Scientist: The target is a heparinase II/III-like C-terminal domain-containing protein from Devosia: MRFGDSVVIADSGLQQPKGFDGDAHAGALGFEFSHGSALIVGSCGPAPADMPESKPLFRQALAHSSATIDAEDAVPPAGKSGAITLESAEHTLSMATLGYAKRFGVEIERRLTLLAEGTTLVGQDRIVVTGKPQGVLAVRFHLAPGIKVRPTLGENIARLVLPNGSVWSFLWEGARFHDEDSVRQSAYLGFHRTRQLVLEADVVEGGEIAWIFTKDQ

The starting design is a 68-residue minibinder: SISTKLALKLLTKTLDFFIEKYNETRDESFKRMVKKLYEVMMELLELNGVDPNLYREIIKKSEEVISQ

Predicted structure:
Amino acid sequence: MRFGDSVVIADSGLQQPKGFDGDAHAGALGFEFSHGSALIVGSCGPAPADMPESKPLFRQALAHSSATIDAEDAVPPAGKSGAITLESAEHTLSMATLGYAKRFGVEIERRLTLLAEGTTLVGQDRIVVTGKPQGVLAVRFHLAPGIKVRPTLGENIARLVLPNGSVWSFLWEGARFHDEDSVRQSAYLGFHRTRQLVLEADVVEGGEIAWIFTKDQ
Amino acid sequence: SISTKLALKLLTKTLDFFIEKYNETRDESFKRMVKKLYEVMMELLELNGVDPNLYREIIKKSEEVISQ
Repeated sequence: MRFGDSVVIADSGLQQPKGFDGDAHAGALGFEFSHGSALIVGSCGPAPADMPESKPLFRQALAHSSATIDAEDAVPPAGKSGAITLESAEHTLSMATLGYAKRFGVEIERRLTLLAEGTTLVGQDRIVVTGKPQGVLAVRFHLAPGIKVRPTLGENIARLVLPNGSVWSFLWEGARFHDEDSVRQSAYLGFHRTRQLVLEADVVEGGEIAWIFTKDQ
Repeated sequence: SISTKLALKLLTKTLDFFIEKYNETRDESFKRMVKKLYEVMMELLELNGVDPNLYREIIKKSEEVISQ
């Protein structure tokens, strides 16, 4: 979906044909977000072409800006899609995954909304209890290389300083926050170190996570 | 099925923070953030058909800062 200078690309979550293994990230509600020419939220990138044995690592849900339980890939029920589209409008996309229901007793819903002519992205992740809930939900945001993360002590606010000089704020509610190391591979630049933002919540408590990327300037 | 209540709570708390910072410092950057987040909140309320009167206190506080 697009608004102003912003683009959000979300995985469709289409069920792989039988005999296709390991598009495990497809059920993890992954997305990418850019404003102008600047990537803000991406993935770890594609597997290197000269290392095809590494493809499973780059297909993992953890290598994408995804929602996982206990750091595991989604495993959809047999004969079902890993993720489904619940809503698709000009500036709003809602998705759900069934890929954690059997192991963890929950489904995860995600809603993405572009506002303010694309200068704000609102995300909402909801835990829907379907069985005996267990595990830790982790929502991950792999930042483009060069973005600096500056948390505000005692507040649910982190500043993101982009290489082009623009500043964004990341806001969250309903989760524990930290940032940690990540990597991004590109075919022509190779591997680069980056950061990822991580929001965590215990699944047994149920509930929701809200998060916002908003451009300061 | 996904409610906007938590996102609106987050916006309310963040607005209160930047309003306080503006009142303490008179730094215009905090006022610009109040204006930005106010506009985001109003757009989110309209998009989801939420009655603005449920948030009248933070809306009034934000509008008072913006009008200075």

Where do they meet?

Colleague: Mostly on the target's strands. The binder's opening loop lies by target Q124 and R126, helix 1 runs across target L171, E173 and I212 toward I157, and helix 2 faces target L115, T120 and T214. The structures and all changes in binding are computed, not measured.

Scientist: The first step pairs E43->V with N48->H in helix 2. Binder E43 touches target L115 and hydrogen-bonds to the A116 backbone, while binder N48 hydrogen-bonds to target R111. What happens?

Colleague: The pair is predicted to be severely damaging, and the binder cannot be placed reliably. Lost hydrogen bonds may be responsible, but neither mutation can be singled out. The starting design remains the parent, on which the next step builds.

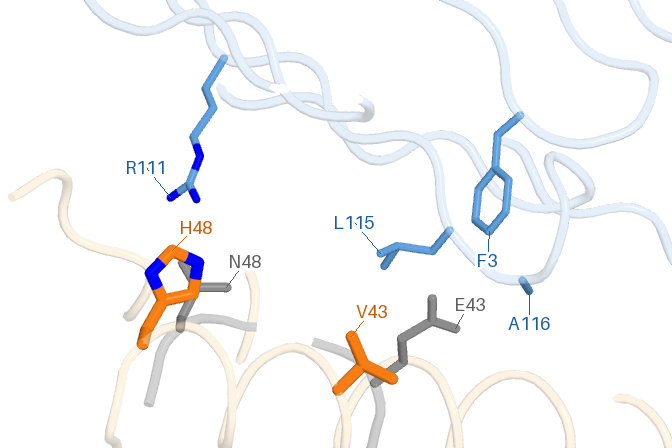
E43->V and N48->H near target R111, L115 and A116, with old side chains gray, new ones orange and target residues blue. These views use one predicted model apiece and draw its polar contacts as dashes; the discussion ignores those that don't recur across predictions.

Scientist: What about L45->M, where the helix 2 leucine has no lasting contact with the target?

Colleague: That is predicted to be advantageous, and M45 joins the parent. Methionine makes no lasting contact either, so the contacts don't explain the gain.

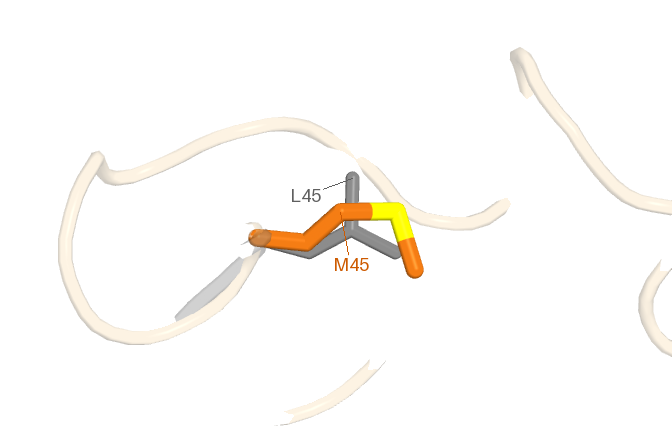
L45->M, with no target residue near enough to draw.

Scientist: Next come T4->S and E39->Q. In helix 1, T4 grazes target R111 and Q124; in helix 2, E39 has no regular partner.

Colleague: Together they are predicted to be tolerated, without gain, so the parent stays. S4 grazes only target Q124, and Q39 rests against target A116. Binder K36 loses its hydrogen bond to target T214, and binder E43 leaves target L115, possibly offsetting the new contact.

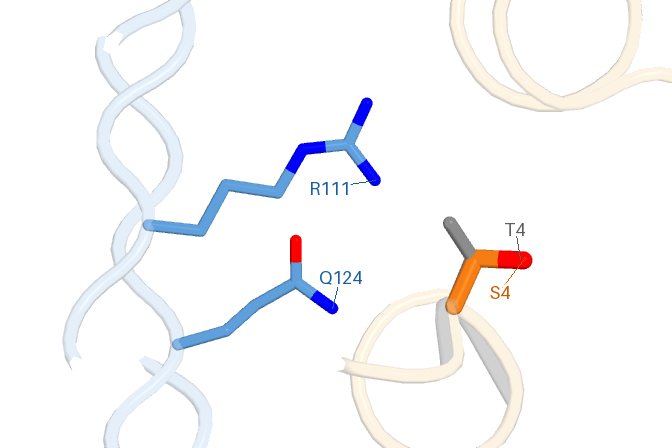
T4->S beside target R111 and Q124.

Scientist: And E39->Q alone, replacing that unengaged glutamate?

Colleague: It is predicted to be neutral and isn't kept. The same contact with target A116 appears, with the same losses, so that exchange doesn't require T4->S.

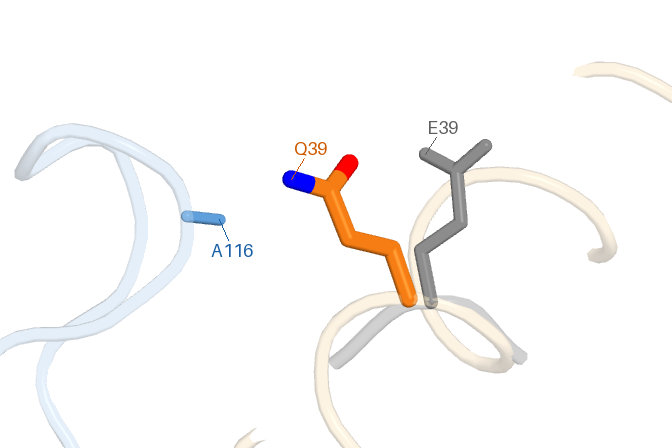
E39->Q beside target A116.

Scientist: In helix 1, L6 lies against target E173, E208, I209 and A210. How does L6->M fare?

Colleague: Methionine is predicted to be tolerated, leaving the parent unchanged. It keeps those neighbors except I209, while binder K13 settles against target E173. One flexible hydrophobic side chain apparently serves about as well as another here.

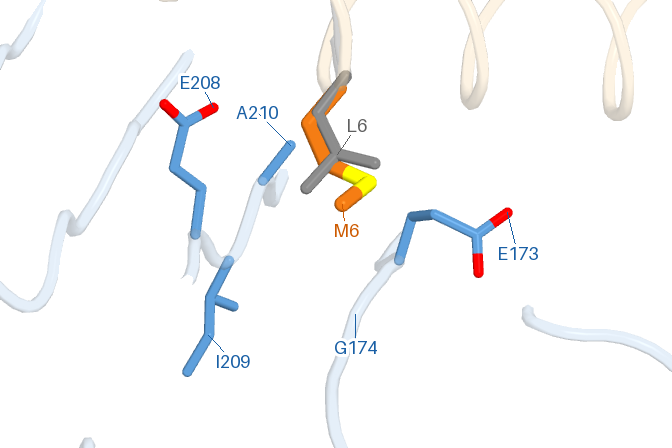
L6->M among target E173, E208, I209 and A210.

Scientist: M33 in helix 2 touches target D216. What does M33->H do?

Colleague: It is predicted to be damaging, so M33 stays. Histidine still touches D216, but binder R32 loses contact with target Q217, and binder K36 loses its bond to target T214. The rigid ring may fit poorly beside this loop, although that bond also disappears in neutral steps.

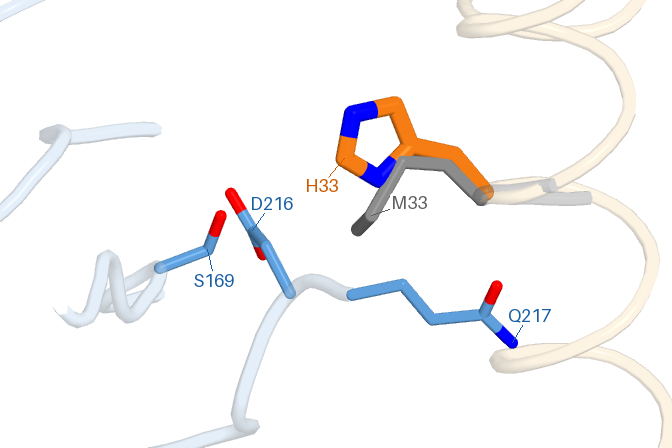
M33->H near target S169, D216 and Q217.

Scientist: Binder K36 hydrogen-bonds to target T119, T214 and the K215 backbone, and touches Q217. What follows from K36->E?

Colleague: Heavy damage is predicted, and the mutation is dropped. No dependable bound arrangement emerges. Glutamate is shorter, oppositely charged and cannot donate hydrogen bonds as lysine does, which probably dismantles that network.

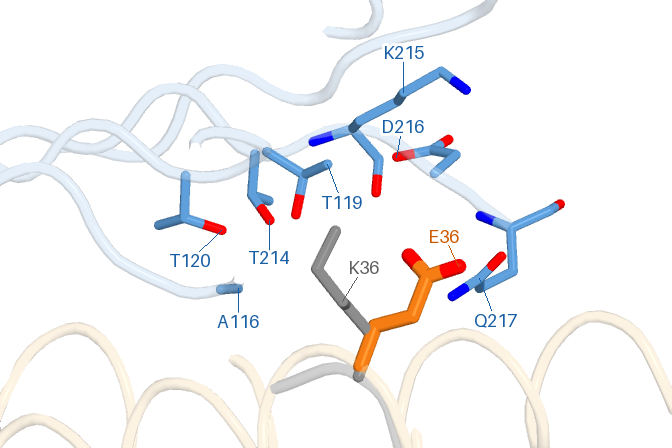
K36->E overlaid on the parent's pose, near target T119, T214, K215 and Q217.

Scientist: Consider L10->Y with R32->L. In helix 1, L10 nestles among target L171, W172, E173, A210 and I212; in helix 2, R32 touches target Q217.

Colleague: This step is predicted to be strongly damaging, so the parent stands. The binder's position becomes uncertain. Tyrosine may be too bulky for leucine's niche, but losing the arginine could also contribute.

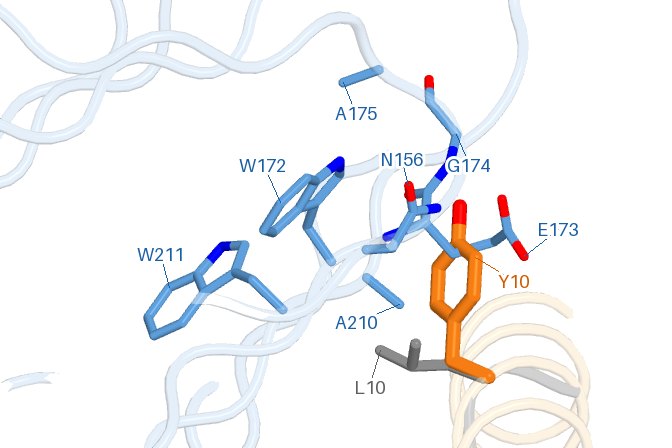
L10->Y overlaid on the parent's pose, near target W172, E173 and A210.

Scientist: Further along helix 1, F18 leans on target I157. What about F18->Y?

Colleague: Tyrosine is predicted to be advantageous and is carried forward. It leans on the same isoleucine. Its hydroxyl might suit a partly exposed position, but no new hydrogen bond to the target accounts for the gain.

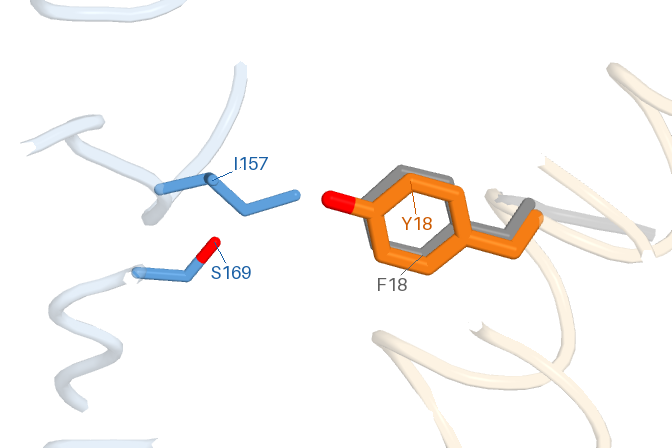
F18->Y beside target I157 and S169.

Scientist: In the opening loop, the backbone of S3 hydrogen-bonds to target Q124. Does S3->N matter?

Colleague: It is predicted to be tolerated, with no benefit, so serine stays. The bond survives, presumably because it doesn't involve the side chain, and binder K13 adds contact with target E173.

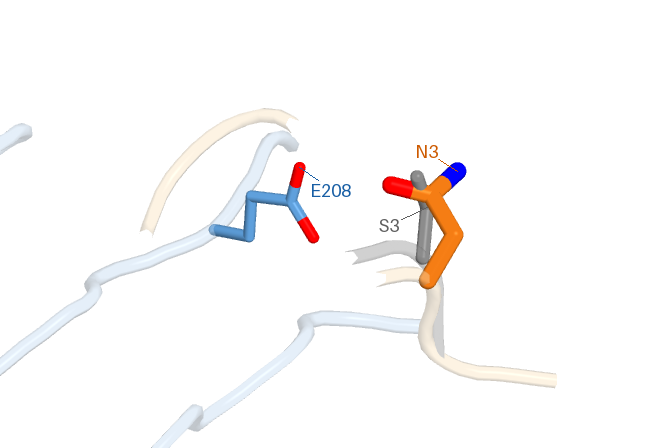
S3->N with target E208.

Scientist: Now L6->R comes with E39->Q. Binder L6 still touches target E173, E208, I209 and A210, and binder E39 has no steady partner.

Colleague: The combination is predicted to be advantageous, and both mutations enter the parent. R6 keeps leucine's neighbors, reaches target G174, forms a salt bridge with E173 and hydrogen-bonds to the E208 backbone. Q39 only brushes target A116. Binder K9 also pairs with target E173, and binder L10 reaches target W211, though binder F17 and E43 lose target E155 and L115, respectively. Since E39->Q alone is neutral on an earlier parent, arginine probably drives the gain, its long stem preserving the packing while its charged tip adds polar bonds.

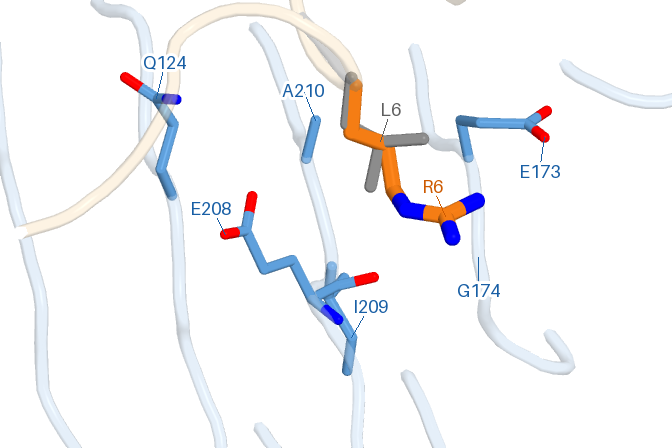
L6->R among target E173, G174, E208, I209 and A210.

Scientist: V40 in helix 2 sits against target T120. How does V40->N compare?

Colleague: The mutation is predicted to be neutral, and valine remains. Asparagine keeps the contact and hydrogen-bonds to target T120 and T214, while binder E43 regains target L115. The cost of stripping water from the amide may cancel those gains.

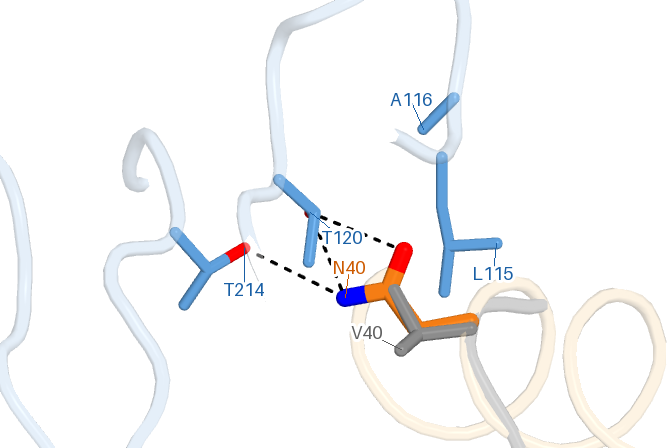
V40->N near target L115, T120 and T214.

Scientist: What of R6->N with Y18->K? Binder R6 has its network around target E173 and E208, and binder Y18 covers target I157.

Colleague: They are predicted to be very damaging, and neither is kept. N6 retains only the bond to the target's E208 backbone, and K18 hardly reaches target I157. Binder L10 loses target W211, and binder T14 loses target N156 and I157. Helix 1 seems to loosen at both ends, though the blame can't be divided.

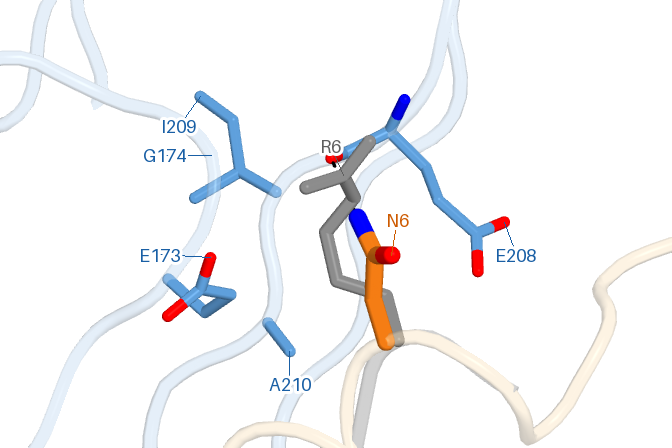
R6->N near target E173, E208 and A210.

Scientist: Take F17->Y with R32->Y. Binder F17 touches target L153, G154 and I157; binder R32 touches target Q217 and hydrogen-bonds to its backbone.

Colleague: The two are predicted to be tolerated, without displacing the parent. Y17 keeps the same neighbors, and Y32 lies against target D216 and Q217 without the hydrogen bond. Binder R6 loses target I209, and binder K36 its bond to target T214. Added ring packing may balance those losses.

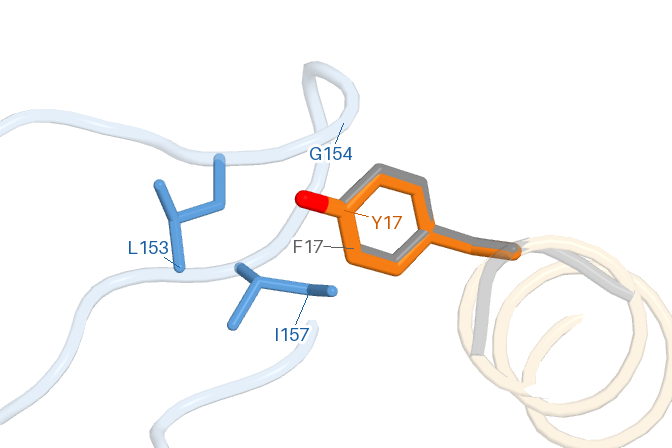
F17->Y beside target L153, G154 and I157.

Scientist: And K36->L, replacing the lysine bonded to target T119, T214 and K215?

Colleague: Leucine is predicted to be damaging, so lysine stays. L36 merely skims those residues and target A116 and T120, and binder R6 loses target I209. As with glutamate, the likely problem is the missing long hydrogen-bond donor.

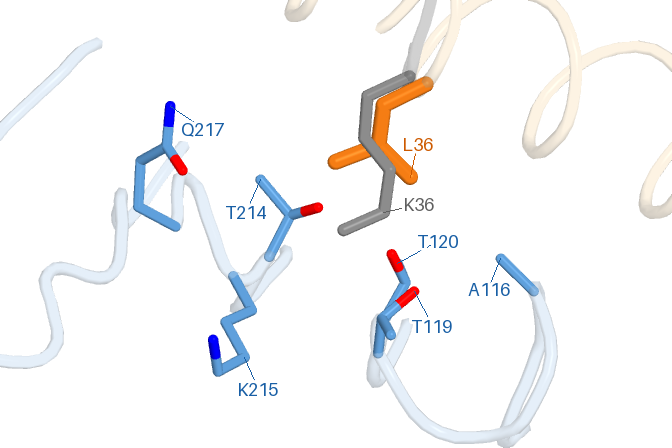
K36->L near target T119, T120, T214 and K215.

Scientist: How about S3->W with L11->R? Binder S3 has its backbone bond to target Q124, and L11 in helix 1 contacts target I212.

Colleague: That step is predicted to be severely damaging and is discarded, with no trustworthy placement for the binder. Arginine may bury a charge against the isoleucine, or tryptophan may crowd the opening loop; either could be responsible.

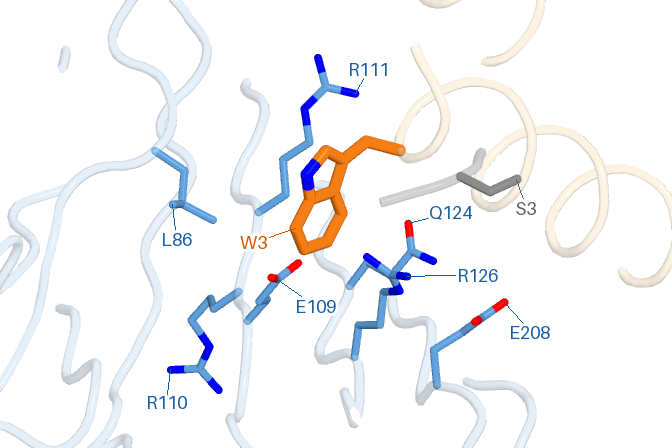
S3->W near target R111, Q124 and R126.

Scientist: Which design comes out best overall?

Colleague: The one carrying L6->R, F18->Y, E39->Q and L45->M, predicted to bind far better than the start, with a confidently modelled interface: SISTKRALKLLTKTLDFYIEKYNETRDESFKRMVKKLYQVMMELMELNGVDPNLYREIIKKSEEVISQ

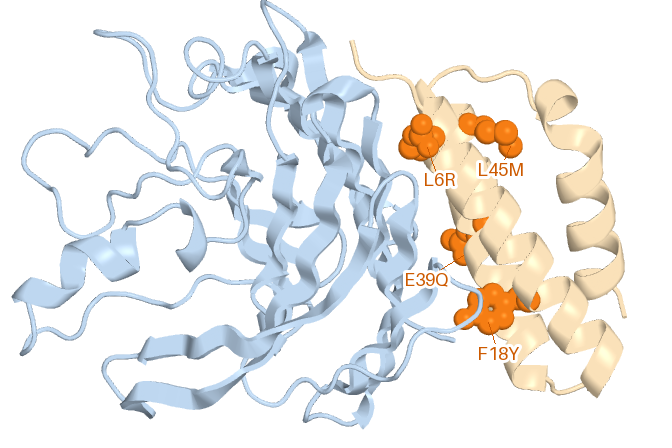
The final complex, with the target pale blue, the binder pale orange and side chains differing from the start as orange spheres.

Scientist: So what does this target want from a binder?

Colleague: On helix 1, the predictions favor positive side chains around target E173, especially a long arginine at binder position 6, accompanied by K9 and K13. They favor keeping leucines at 10 and 11 against target I212, though both change only in paired steps, and aromatic rings at 17 and 18 over target I157, with tyrosine preferred at 18.

On helix 2, they favor lysine at 36 to donate hydrogen bonds, methionine at 33, and, for unclear reasons, methionine at 45. Binder positions 3, 4, 39 and 40 accept modest substitutions, but extra hydrogen bonds don't guarantee a predicted gain. The predictions argue against glutamate or leucine at 36 and histidine at 33. From paired steps, they also caution against bulky rings at 3 or 10, charge at 11 or 18, a short side chain at 6, and replacing binder E43 and N48 together.